Mutating a minibinder against a bacterial DUF4440 domain-containing protein

The surface covered by the binder ran from a pair of strands and the short turn between them across to a helix and the loop that follows it, mixing charged side chains with hydrophobic ones. It belonged to a bacterial DUF4440 domain-containing protein, and the binder was an 87-residue miniprotein. All structures and binding outcomes here were computed, and none came from an experiment.

Target sequence: MTNHEVFTHTKTDLRPVLEELRRREPIFHTPEFGTTLADFEKVTAPEYWEVGASGRRYSREFILHTLVRNPPADAASAGWQSYDHGLRRLGPDTYLFTYTLRQAERLTRRATIWQTTSEGWRILYHQGTVVSANEDDTVPPRQELEKSFPSGWFQDE

Starting binder: MRREVVASDREVMPVYDRNGNVKAYLVVTSFYDEDGRIVAFEVVTLDPDGNVISRDRIEYSADERVTYEELQQAADDLILLALERVQ

A model of the two together, with the target as the first chain:
Amino acid sequence: MTNHEVFTHTKTDLRPVLEELRRREPIFHTPEFGTTLADFEKVTAPEYWEVGASGRRYSREFILHTLVRNPPADAASAGWQSYDHGLRRLGPDTYLFTYTLRQAERLTRRATIWQTTSEGWRILYHQGTVVSANEDDTVPPRQELEKSFPSGWFQDE
Amino acid sequence: MRREVVASDREVMPVYDRNGNVKAYLVVTSFYDEDGRIVAFEVVTLDPDGNVISRDRIEYSADERVTYEELQQAADDLILLALERVQ
Repeated sequence: MTNHEVFTHTKTDLRPVLEELRRREPIFHTPEFGTTLADFEKVTAPEYWEVGASGRRYSREFILHTLVRNPPADAASAGWQSYDHGLRRLGPDTYLFTYTLRQAERLTRRATIWQTTSEGWRILYHQGTVVSANEDDTVPPRQELEKSFPSGWFQDE
Repeated sequence: MRREVVASDREVMPVYDRNGNVKAYLVVTSFYDEDGRIVAFEVVTLDPDGNVISRDRIEYSADERVTYEELQQAADDLILLALERVQ
């Protein structure tokens, strides 16, 4: 079995929705999410939860508590980059948005389930997974080693 | 200046081998100050019999402003470090 290139192609009729959700991602780290508990409650479904890169599950209550007490950084000001954006419709009001996120040396694949409501967009689920540098999960001490590796490593010993 | 720990919570994460048997337990603890801010994370790794294999901890100083993503990244990184020890 071979792992073929994954397509993240978004159907043309969904591109307006893609643009709306690109402005909102990464979740919590854009102005569309606001800054108060009430703001965060509006944009998260009552049953919202997420999985972190380690596999740890985070409840809505934990996330909202943490957001209020440790405000999220603004993604644009932090210089984060997102790419590989893909959007799929899962139901009449429900979409799967996927992307890759770079936060300095950390690279993750992200998935968010979004839902439209009469009062705006809200999220149902989010998951982030850390990406190894070579995509095989056998990532050595990462990018800083590759720059220094060729000459210094083999010369000293 | 230190912030005093006044509360904590704990989660136990089992680690399974390929046959579905428990290989280890990760006991993940969050520590809170009086304002409800997380001031430390700890992962205690136990073997299947409950003996401590390792402890990994990160703490934040009283005047450190820690963002939401820094806390999540720290917790996940600490767990990933512990997982590497038992793989």

In the starting model, the binder's helix made most of the contacts, from Tyr68 to Leu80. Its first strand brought Glu11 and Met13 to target Arg56, while its loops met the target helix. Each round mutated the baseline, meaning the best design up to that point.

Round 1. With tyrosine in place of Gln72 and valine in place of Asp76, both on the helix, the design was predicted to be a far weaker binder than the baseline. Gln72 had hydrogen-bonded to target Glu50, and Asp76 to target Ser54, Tyr58 and the Ala53 backbone. The variant could not be placed reliably. Valine's side chain cannot form such bonds, a plausible cause, although the mutations were not tested apart.

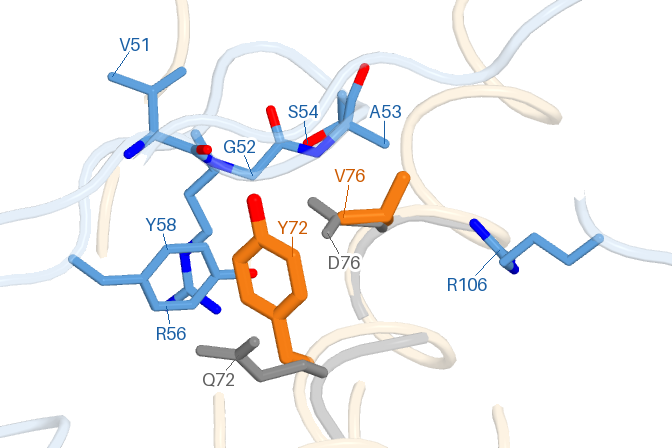
Tyr72 and Val76 laid onto the earlier pose near target Ala53, Ser54 and Tyr58, with old side chains gray, new ones orange and target residues blue. Here and below, any dashes link polar atoms that lie close in one sampled model; the text goes by what most predictions agree on, which may be fewer bonds.

Round 2. Arginine in place of Gln72 was compared with the baseline, and its predicted binding was better. The hydrogen bond to target Glu50 became a salt bridge, and both Arg72 and binder Asp76 now lay against target Tyr58. The charge pairing apparently outweighed binder Tyr68 losing contact with target Phe28, Glu50 and Ile63. Arg72 was carried forward.

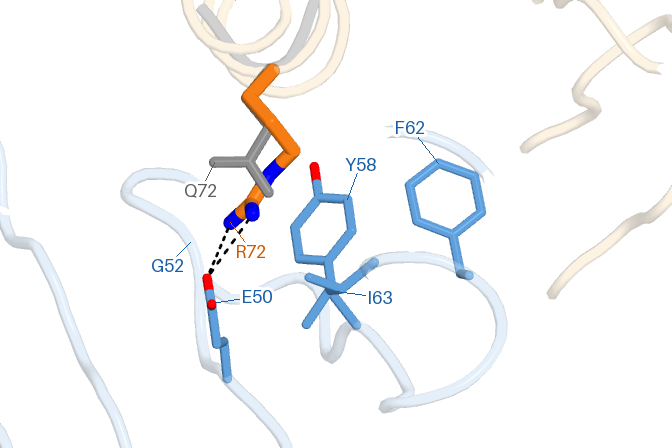
Arginine in place of Gln72, with target Glu50, Tyr58 and Phe62.

Round 3. Alanine in place of both Leu71 and Asp76 had a strongly unfavorable computed effect on binding. Ala71 lost the leucine's contact with target Asn70, and Ala76 gave up the aspartate's hydrogen bonds around the target turn. Contacts shifted elsewhere too, with binder Glu11 trading its salt bridge to target Arg56 for a bond to the Arg57 backbone. Either truncation of these helix residues could have been responsible.

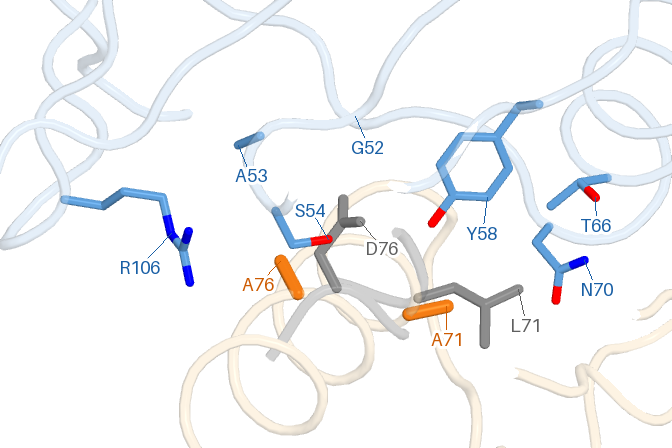
Alanines in place of Leu71 and Asp76, with target Ser54, Tyr58 and Asn70.

Round 4. As for arginine in place of Ile79, the design ended up binding far worse in the prediction. The isoleucine had rested on target Ser54 and Arg56, and the variant gave no trustworthy arrangement. A positive charge beside that target arginine may have been repelled where a hydrocarbon side chain had fitted.

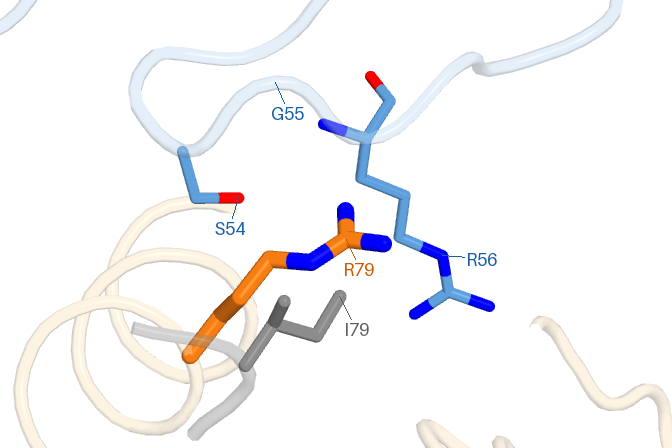
Arginine in place of Ile79, with target Ser54, Gly55 and Arg56.

Round 5. Threonine in place of Phe41, on the third strand, and tryptophan in place of Leu80, on the helix, were predicted to make binding weaker. Phe41's marginal contact with target Arg56 disappeared, and Trp80 only grazed target Ala53 and Ser54, whereas leucine had sat against the serine. Binder Asp76 gained a salt bridge to target Arg106 but lost packing against Gly52 and Tyr58. Perhaps the large ring fitted the turn poorly, though the strand mutation may also have mattered.

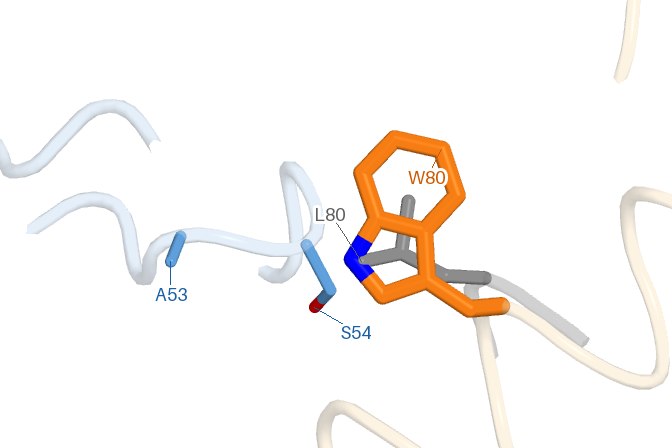
Tryptophan in place of Leu80, with target Ala53 and Ser54.

Round 6. With glutamine in place of Leu83, modelled binding roughly matched the baseline. Near the end of the helix, the leucine had only brushed target Ser54, and the glutamine hydrogen-bonded to that residue's backbone. Such a bond competes with water, which may explain the lack of benefit. The baseline kept Leu83.

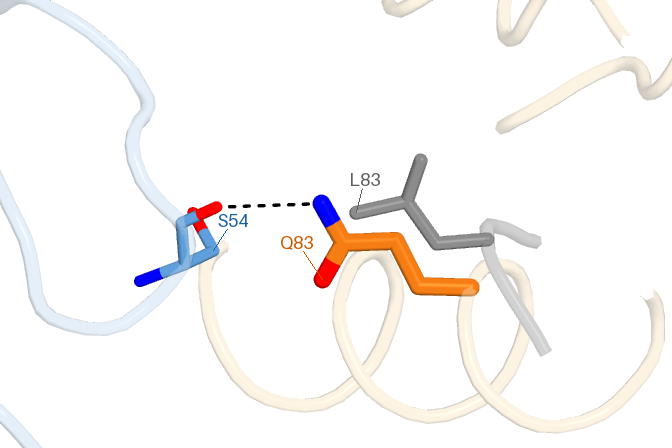
Glutamine in place of Leu83, with target Ser54.

Round 7. Serine in place of Glu69 and asparagine in place of Gln73 gave a stronger predicted binder. Ser69 stayed against target Trp80 but gave up the glutamate's hydrogen bond to target Gln103 and salt bridge to Arg110. A helical turn along, Asn73 kept the packing against target Arg106 and added a hydrogen bond to it. The shorter amide may have been better positioned, but the gain belonged to the pair, and both joined the baseline.

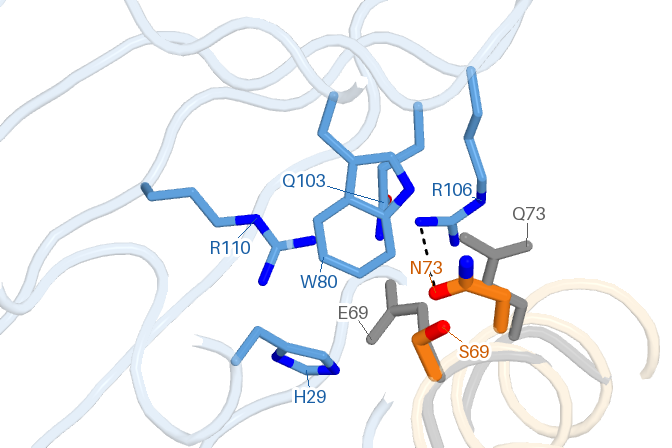
Serine in place of Glu69 and asparagine in place of Gln73, with target Trp80, Gln103, Arg106 and Arg110.

Round 8. Glutamine in place of Met13 and phenylalanine in place of Arg72 were set against the baseline, and computed binding was worse. Gln13 lost the methionine's contact with target Arg56. Phe72 nestled among target Tyr58, Phe62, Ile63 and Thr66 but could not form the salt bridge with Glu50. The extra hydrophobic contact seemingly did not repay the combined losses.

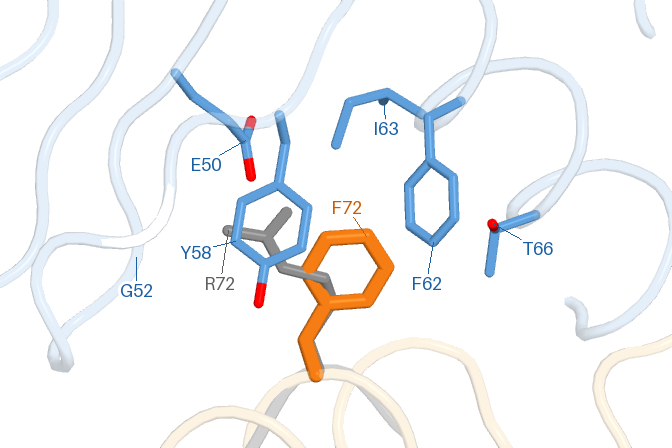
Phenylalanine in place of Arg72, with target Glu50, Tyr58, Phe62, Ile63 and Thr66.

Round 9. The predicted effect of tryptophan in place of Ile38 and threonine in place of Tyr68 was unfavorable. From its loop, Trp38 met target Phe62 as the isoleucine had. At the start of the helix, Thr68 held on to target Leu67, Asn70 and Pro72 but lost Thr66 and the backbone hydrogen bond with Pro71. That suggested the missing aromatic ring was costly, without clearing the tryptophan.

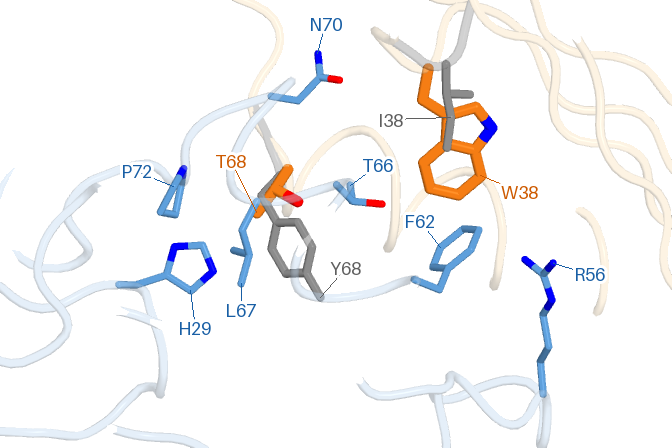
Tryptophan in place of Ile38 and threonine in place of Tyr68, with target Phe62, Thr66, Leu67 and Pro72.

Round 10. With valine in place of Leu71, the design ended up with far worse predicted binding. The leucine had leaned on target Asn70, and the variant found no dependable binding mode. That modest contact did not explain so large a drop. Valine is shorter and less suited to a helix, so the binder's own packing may have suffered.

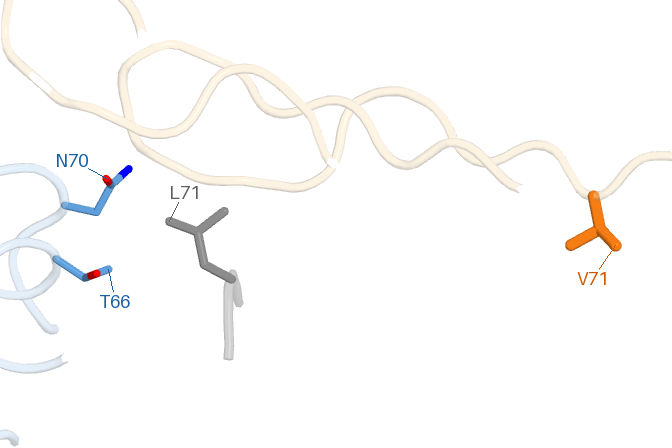
Valine in place of Leu71, laid onto the earlier pose beside target Thr66 and Asn70.

Round 11. Glutamine in place of Asn73 and tyrosine in place of Asp77 were computed to weaken binding. Both helix positions had engaged target Arg106. Gln73 still touched it but made no hydrogen bond, while Tyr77 lost the salt bridge and found no lasting partner. Binder Asp76 took up a salt bridge to that arginine and rearranged its bonds at the turn, which apparently did not compensate.

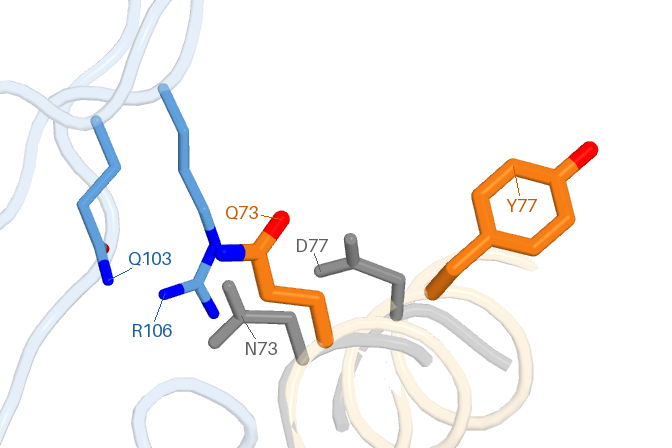
Glutamine in place of Asn73 and tyrosine in place of Asp77, with target Gln103 and Arg106.

Round 12. With tyrosine in place of Met13 and leucine in place of Tyr68, modelled binding fell far short of the baseline. Tyr13 scarcely reached target Arg56, where methionine had packed. Leu68 kept target Thr66, Leu67 and Asn70 and gained Ile63, but lost Pro72 and the backbone bond with Pro71. Hydrophobicity alone may not suffice at either position, though their shares of the loss were unresolved.

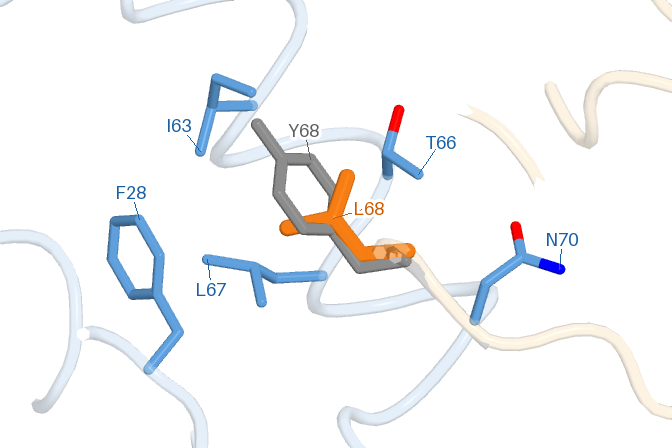
Leucine in place of Tyr68, with the old binder laid onto the new pose near target Ile63, Thr66 and Leu67.

Round 13. Valine in place of Ala75 gave a binder predicted to be about as effective as the baseline. Either side chain only skimmed target Arg56 and Tyr58, so this helix position seemed to tolerate a little more bulk without using it. Ala75 stayed.

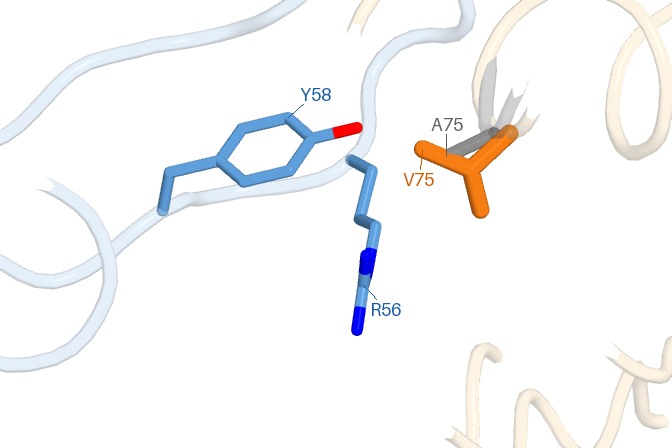
Valine in place of Ala75, with target Arg56 and Tyr58.

Round 14. Glutamine in place of Leu71 was weighed against the baseline, and its predicted binding was far worse. No reliable complex emerged to show what became of the contact with target Asn70. Glutamine suits helices, so helix preference could not explain both this and the valine result. A need for leucine's hydrophobic shape would fit both, as well as the alanine in round 3.

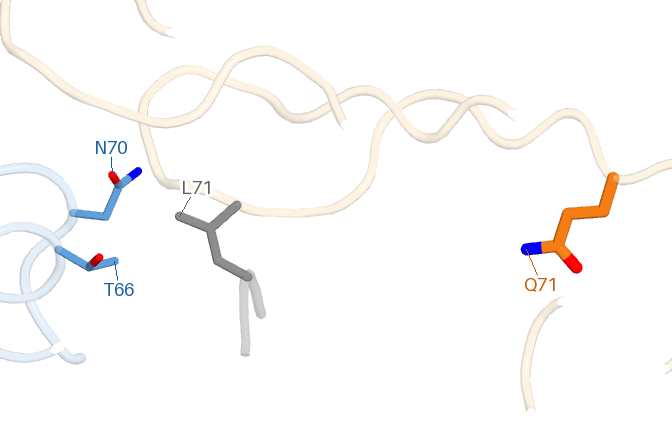
Glutamine in place of Leu71, laid onto the earlier pose beside target Thr66 and Asn70.

Round 15. Tyrosine in place of Ser69 and glutamine in place of Asn73 had an unfavorable modelled effect. Tyr69 reached target Gln103 as well as Trp80, while Gln73 again lacked the hydrogen bond to target Arg106. This agreed with a preference for asparagine, although position 73 was never changed alone.

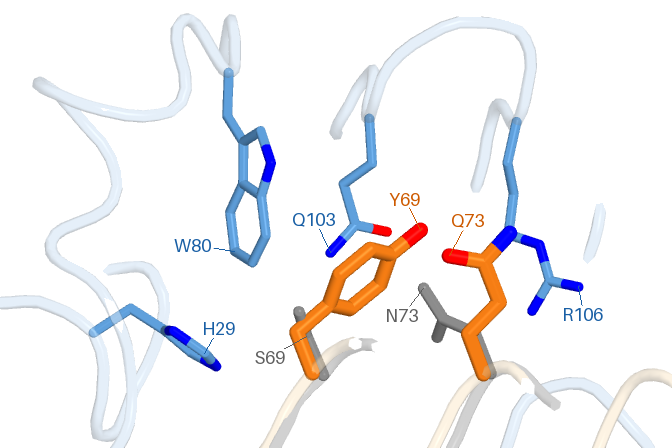
Tyrosine in place of Ser69 and glutamine in place of Asn73, with target Trp80, Gln103 and Arg106.

Round 16. As for aspartate in place of Ser30 and glutamine in place of Leu83, the design ended up binding better in the prediction. On the second strand, Ser30 had hardly met target Arg56, whereas Asp30 formed a salt bridge with it. Gln83 again bonded to the backbone of target Ser54. Since Gln83 alone had made little difference on an earlier baseline, the new charge pair was the likelier cause. Both mutations were kept.

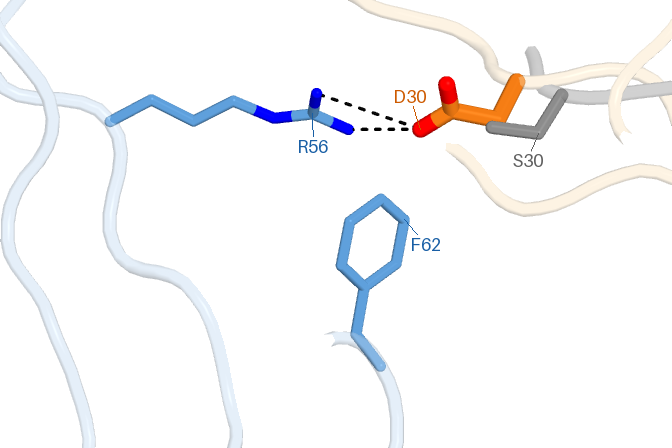
Aspartate in place of Ser30, with target Arg56 and Phe62.

Round 17. Glutamate in place of both Phe41 and Ala75 was predicted to make binding far weaker. Both original residues had lightly touched target Arg56, and Ala75 also Tyr58, but the variant could not be positioned with any certainty. Those faint contacts did not account for the drop. The new charges may have disturbed the binder's core or crowded the acids already around that arginine.

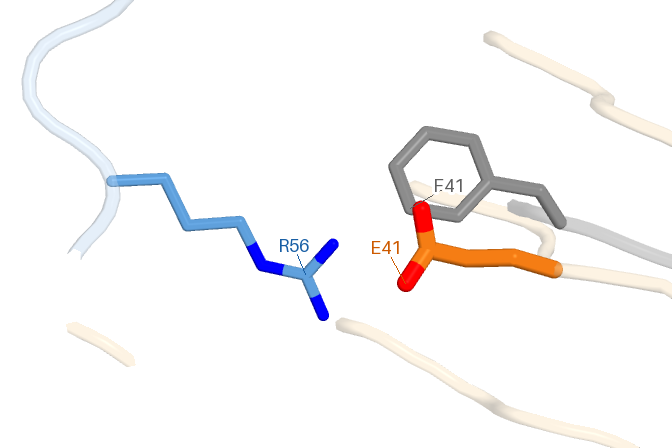
Glutamate in place of Phe41, laid onto the earlier pose beside target Arg56.

The best design was the one from round 16, which carried Asp30, Ser69, Arg72, Asn73 and Gln83. It was predicted to bind far better than the starting design, with a confidently modelled interface.

Final binder: MRREVVASDREVMPVYDRNGNVKAYLVVTDFYDEDGRIVAFEVVTLDPDGNVISRDRIEYSADERVTYSELRNAADDLILLAQERVQ

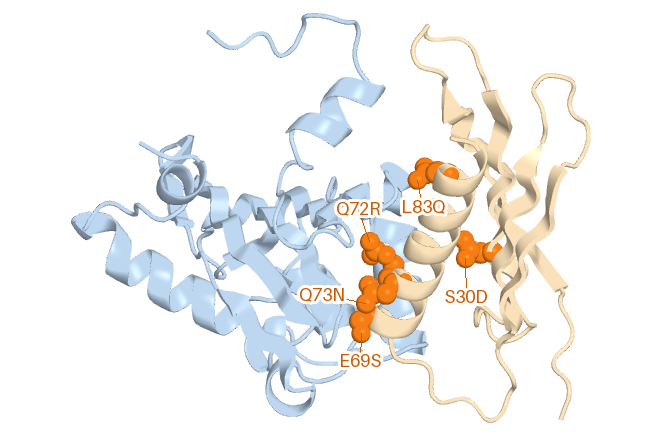
The whole final complex, with the target pale blue, the binder pale orange and side chains that differ from the start as orange spheres.

Overall, the predictions favored a helix whose polar side chains matched their partners in charge and reach. That meant arginine at 72 for target Glu50, aspartate at 76 for target Ser54 and Tyr58, and asparagine at 73 with aspartate at 77 for target Arg106. Around target Arg56 they favored the binder acids Glu11 and Asp30, together with nonpolar packing from Met13 and Ile79.

They also favored keeping Leu71, Tyr68 against the target helix and following loop, and Leu80 on the turn. A small serine sufficed at 69, while 75 accepted alanine or valine, and 83 leucine or glutamine. The clearest things to avoid, from single mutations, were valine or glutamine at 71 and arginine at 79. With less certainty about individual positions, paired mutations argued against removing the charges at 72, 76 or 77, replacing Met13 or Tyr68, enlarging Leu80, and putting acids at 41 and 75.